# Shaping a minibinder against UreF

The starting design was a 94-residue minibinder modelled against the urease accessory protein UreF from Rhodobacterales. It laid one helix and the neighbouring strands across a helical surface of the target.

Target sequence: MRTDAVLTLTQWLSPAFPVGAFTYSHGLEAAFEAGWIKTSADLETWLTDLLTLGSAHADAHFVAAAYHARVPLAEVDRAARAFAPCRERLLEAEAQGRAFCDVVGHVWDADLAGLTYPVALGRAVAIEGLPLELSLTLYLQAFVSNLVSAAQRLGPIGQTEAQRVIRTLSPICEETAREAADGELTHIASSSFLSDIAAMKHETQRSRIFRT

Starting binder: SRRERFAMDIDLKPYEIKVDAILEVGDDEDRAEEVVELREDDGEWQRLEADATWDGDDVILENIEAENVEEDDDDYDFARGILRSLGKMLGMLR

The interface combined nonpolar packing around the target's Phe193 and Ile197 with polar links to its Asp196, Lys201 and Arg208. All structures and binding effects described here were computed, not measured.

Each round altered the template, meaning the best design so far, and was compared with it. Substitutions were always in the binder, and the residues they are said to contact belong to the target.

## Round 1

Tyrosine 15 was changed to leucine, and leucine 86 to valine. Tyr15, on the second strand, had packed against Lys201 and hydrogen-bonded to Arg208, while helical Leu86 had rested on Phe193.

The pair was predicted to diminish binding sharply. No reliable pose emerged, and the effects of losing a hydroxyl and shortening a nonpolar side chain could not be separated.

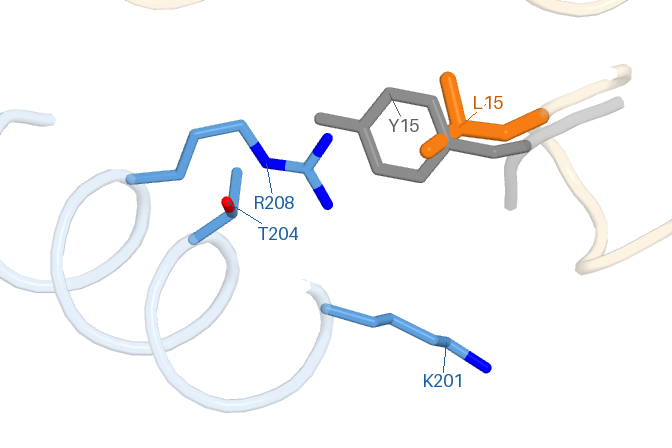
Tyrosine 15 to leucine beside target Lys201, Thr204 and Arg208, with the old side chain gray, the new one orange and target residues blue. These views use one predicted model apiece and draw its polar contacts as dashes; the text follows the consensus of the predictions, so the two can differ.

## Round 2

Methionine 8, which lay against Phe193 and Leu194 from the first strand, became leucine.

This came out behind in the prediction. Leu8 only grazed those residues, probably for lack of reach. The binder's Ile10 lost Phe193, and its Met92 traded Leu185 and Ile188 for Phe83.

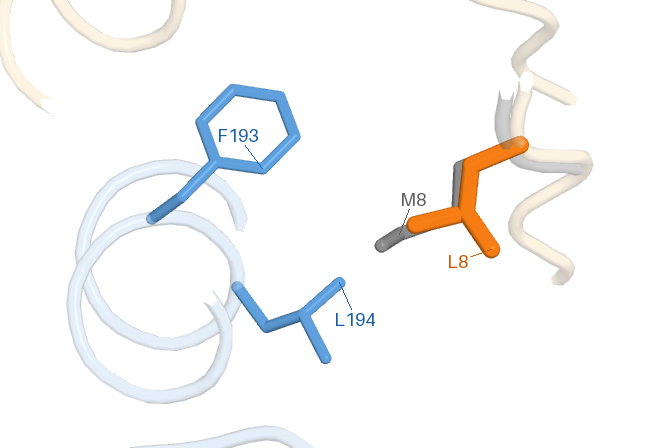
Methionine 8 to leucine near target Phe193 and Leu194, with the old binder overlaid on the new pose.

## Round 3

Methionine 8 went to lysine, and lysine 88 to leucine. Met8 had covered Phe193 and Leu194; helical Lys88 had touched Phe83 and hydrogen-bonded to the backbone of target Ala82.

The calculation strongly disfavored the combination and gave no dependable pose. A charge on a nonpolar patch may have been costly, though neither substitution was tested alone.

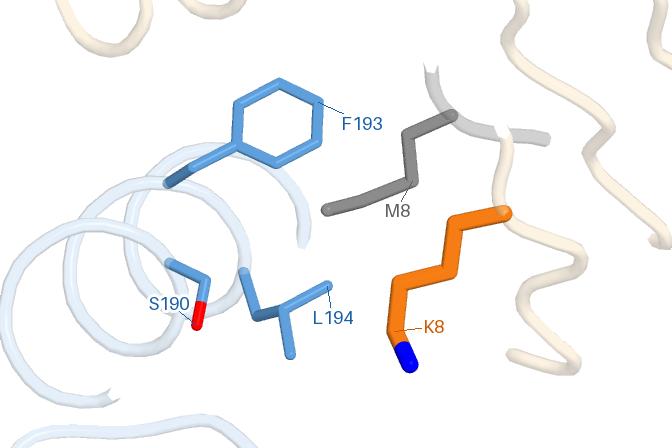
Methionine 8 to lysine, shown with target Ser190, Phe193 and Leu194.

## Round 4

The substitution was phenylalanine 78 to glutamine, in the helix, where the ring had contacted Ile197, Met200 and Lys201.

It was predicted to boost binding, and the variant became the template. Gln78 merely brushed Met200, but the binder's Ile10 gained Ile197, its Ile82 gained Met200 and its Met92 gained Phe83. Removing the ring perhaps let these residues settle closer. That apparently outweighed the loss of binder Tyr15's contacts and of the salt bridge from binder Glu40 to Arg208.

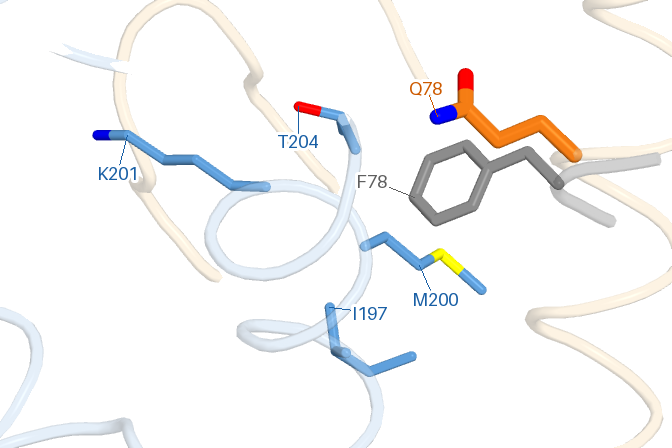
Phenylalanine 78 to glutamine among target Ile197, Met200, Lys201 and Thr204.

## Round 5

Lysine 13 was changed to alanine, and glutamate 62 to serine. Lys13, in a loop, had made a backbone hydrogen bond to Lys201; Glu62, on the fifth strand, had no lasting target contact.

By the model, this variant was less likely to bind. Ala13 kept the backbone bond and Ser62 also lacked a steady partner, so the contacts left the decline unexplained.

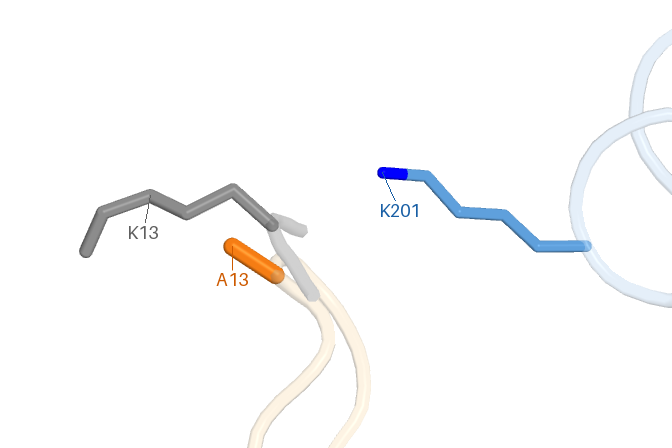
Lysine 13 to alanine next to target Lys201.

## Round 6

Leucine 93, lying against Thr186 and Ala189 at the end of the helix, was shortened to alanine.

The predicted complex was greatly destabilized, and the binder could not be placed with confidence. A methyl group was probably too small to anchor this end.

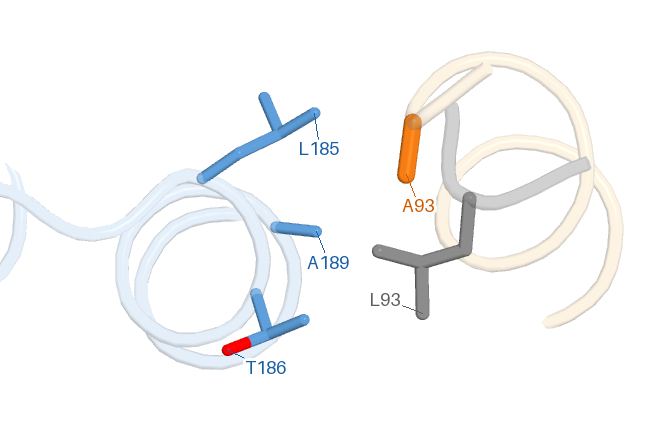
Leucine 93 to alanine near target Leu185, Thr186 and Ala189, with the variant overlaid on the earlier pose.

## Round 7

Leucine 86, a helical neighbour of the target's Phe193, became isoleucine.

The variant fell far behind in the prediction. Ile86 still touched Phe193, so no lost partner accounted for it. Isoleucine, like the valine of round 1, branches at the beta carbon, which may have suited this helical position poorly.

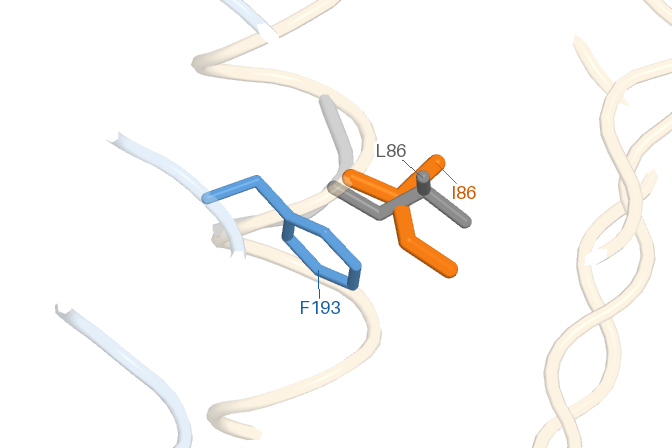
Leucine 86 to isoleucine against target Phe193.

## Round 8

Glutamine 78 went to lysine, and leucine 93 to isoleucine. Gln78 had skimmed Met200, and Leu93 had packed against Thr186 and Ala189.

Predicted binding diminished steeply, with no trustworthy pose. Either a positive charge near the target's basic residues or altered branching at the helix end could have been responsible.

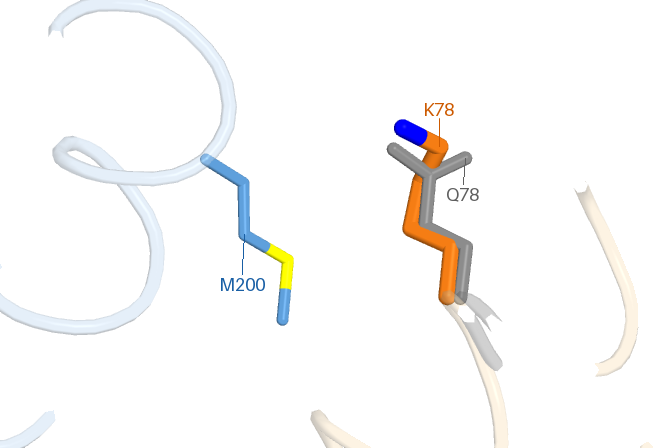
Glutamine 78 to lysine near target Met200, with the variant overlaid on the earlier pose.

## Round 9

Isoleucine 82, which contacted Ile197 and Met200 from the helix, was trimmed to valine.

The calculation disfavored this substitution. Val82 touched Phe193 and Ile197 but no longer Met200, suggesting that the extra carbon had helped span this nonpolar surface.

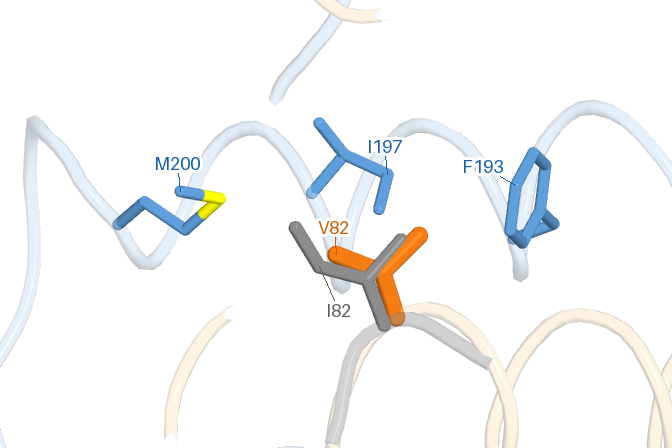
Isoleucine 82 to valine with target Phe193, Ile197 and Met200.

## Round 10

Tyrosine 15 became lysine, and methionine 92 became tyrosine. Tyr15 had no steady partner in this template, while helical Met92 lay against Phe83 and Ala189.

The model judged binding much less likely and found no convincing pose. A rigid ring may have crowded the space around position 92, but the new lysine could also have contributed.

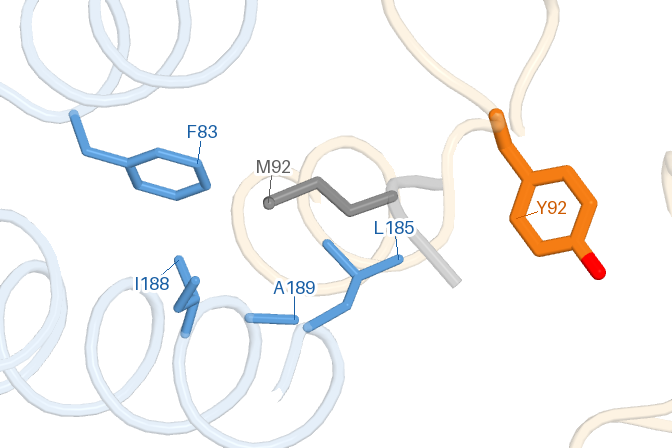
Methionine 92 to tyrosine among target Phe83, Leu185, Ile188 and Ala189, with the variant overlaid on the earlier pose.

## Round 11

Methionine 92, between the target's Phe83 and Ala189, was changed to isoleucine.

This was predicted to destabilize the complex severely. The pose shifted, and Ile92 touched Ala79 and Phe83 but lost Ala189. Together with round 10, this suggested a space suited to a slender, flexible side chain.

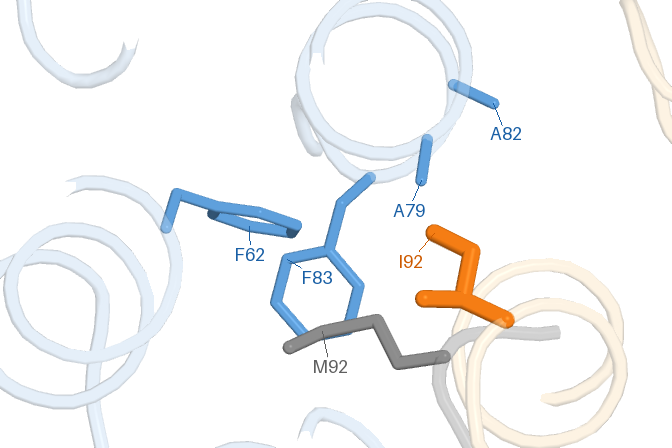
Methionine 92 to isoleucine near target Phe62, Ala79, Ala82 and Phe83, with the old binder overlaid on the new pose.

## Round 12

Methionine 8 went to tyrosine, and lysine 88 to methionine. Met8 had rested on Phe193 and Leu194; Lys88 had contacted Phe83 and the backbone of target Ala82.

The pair came out ahead in the prediction, and both were carried into the template. Tyr8 packed against Ser190 and Phe193, and Met88 against the target's Ala82, Phe83 and Arg208. The binder's Leu93 moved from Thr186 to Leu185. Aromatic packing at position 8 or an uncharged chain at 88 may have helped, but neither could be credited alone.

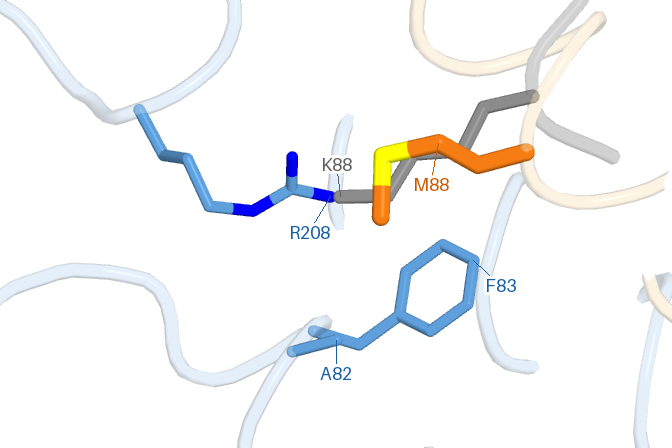
Lysine 88 to methionine with target Ala82, Phe83 and Arg208.

## Round 13

Valine 19 became phenylalanine, and aspartate 77 became tyrosine. Val19 had met Phe193 from the second strand, and helical Asp77 had grazed Phe210.

The calculation heavily disfavored them. Phe19 reached Phe193 and Ile197, while Tyr77 only brushed Thr212. The binder's Gln78 lost Phe210, its Ile82 lost Phe193 and its Met88 lost Arg208, so added bulk may have displaced the helix.

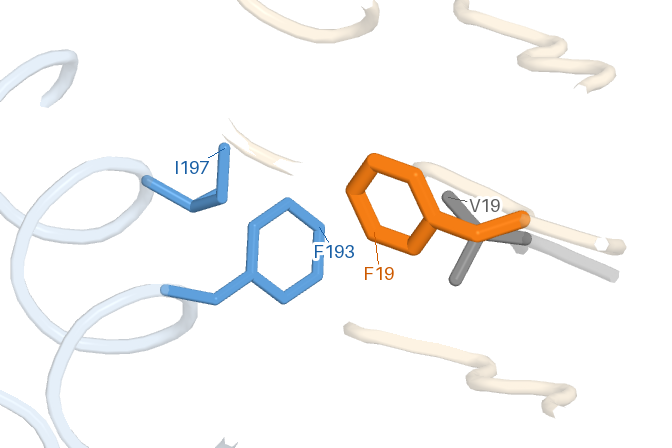
Valine 19 to phenylalanine beside target Phe193 and Ile197.

## Round 14

Methionine 89, stretching from the helix over Ala189, Ser190 and Phe193, was changed to valine.

Binding was predicted to diminish greatly. Val89 kept Ala189 and Phe193 but exchanged Ser190 for Phe83, and the binder's Met92 lost Ala79. A short, branched side chain probably filled this space less well.

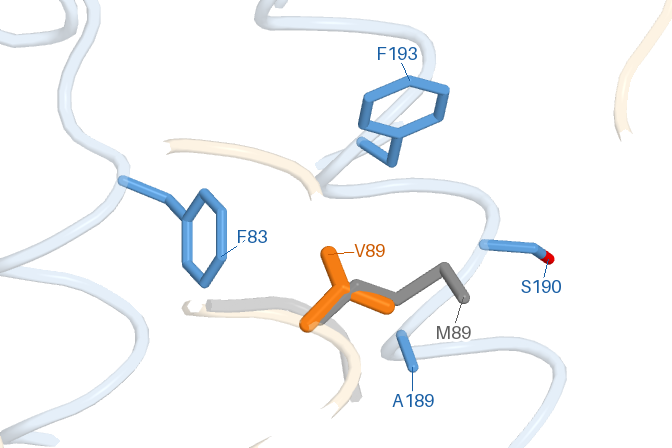
Methionine 89 to valine among target Phe83, Ala189, Ser190 and Phe193.

## Round 15

Serine 85 went to histidine. This helical serine had packed against Phe193 and Asp196 and hydrogen-bonded to the latter.

The variant came out far behind in the prediction. His85 preserved those interactions, although the binder's Met88 lost Arg208. The contacts explained little, but the ring may have been too large for this central position.

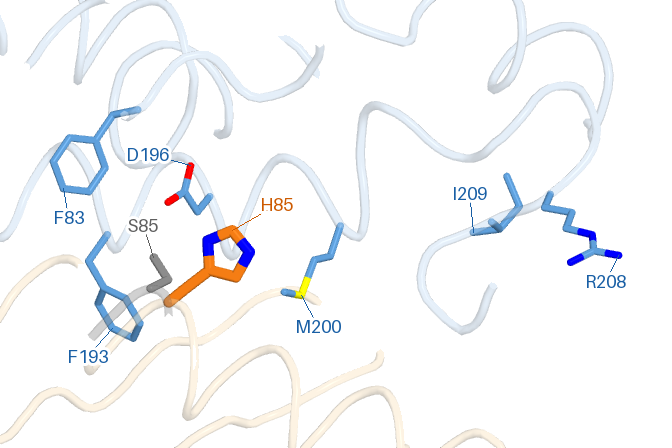
Serine 85 to histidine amid target Phe83, Phe193, Asp196, Met200, Arg208 and Ile209.

## Round 16

Leucine 38, on the third strand and in faint contact with Met200, became arginine.

By the model, binding was far less likely, and no credible pose was found. So light a contact hardly explained this; the charge may have disturbed the binder's own packing.

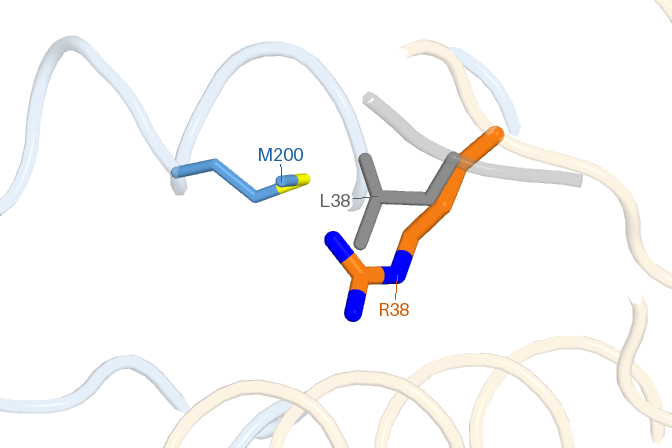
Leucine 38 to arginine near target Met200, with the variant overlaid on the earlier pose.

## Round 17

Isoleucine 17, which lay against Met200 from the second strand, was changed to tyrosine.

The substitution was predicted to destabilize the complex substantially. Tyr17 contacted Ile197 instead. The binder's Tyr15 and Glu40 regained their links to Arg208, but its Ile10 lost Ile197, its Tyr15 lost Met200 and its Gln78 lost Phe210. The ring seemed to undo the closer packing established in round 4.

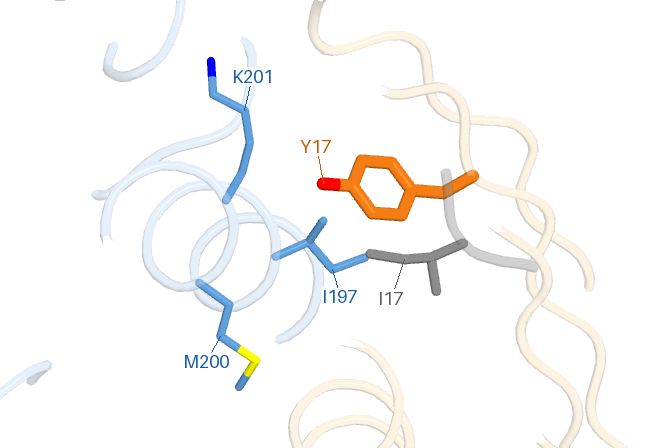
Isoleucine 17 to tyrosine with target Ile197, Met200 and Lys201.

## The resulting design

The best design was that of round 12, combining methionine 8 to tyrosine, phenylalanine 78 to glutamine and lysine 88 to methionine. It came out far ahead of the start in the prediction, with a confidently modelled interface.

Final binder: SRRERFAYDIDLKPYEIKVDAILEVGDDEDRAEEVVELREDDGEWQRLEADATWDGDDVILENIEAENVEEDDDDYDQARGILRSLGMMLGMLR

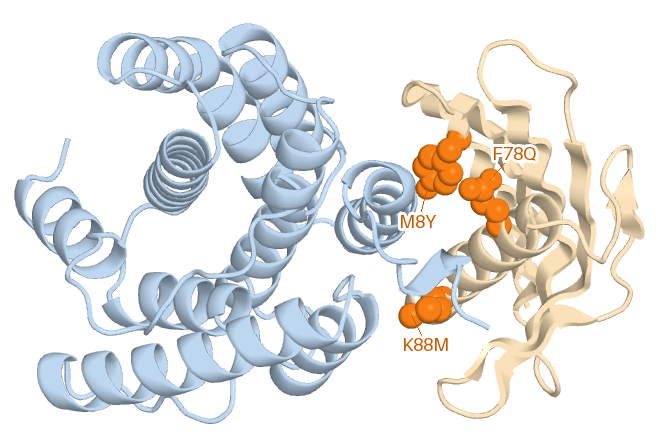
The final complex, with the target pale blue, the binder pale orange and side chains that differ from the start as orange spheres.

## What the target wanted

The predictions favored close nonpolar packing over the target's Phe193, Ile197 and Met200, extending to its Phe83, Leu185 and Ala189. The binder's helix supplied this best with isoleucine at 82, leucines at 86 and 93, and flexible methionines at 89 and 92. Small Ser85 provided a hydrogen bond to Asp196, and glutamine was preferred to phenylalanine at 78. On the strand side, the binder's Ile10, Leu12, Tyr15, Ile17 and Val19 completed the cover. Tyr8 and Met88 were favored as a pair.

The calculations argued against shortening the binder's nonpolar anchors, adding beta branching at 86, 89 or 92, placing rings at 17 or 85, and putting arginine at 38. Polar links to the target's Arg208 appeared dispensable, and were not worth recovering at the expense of packing.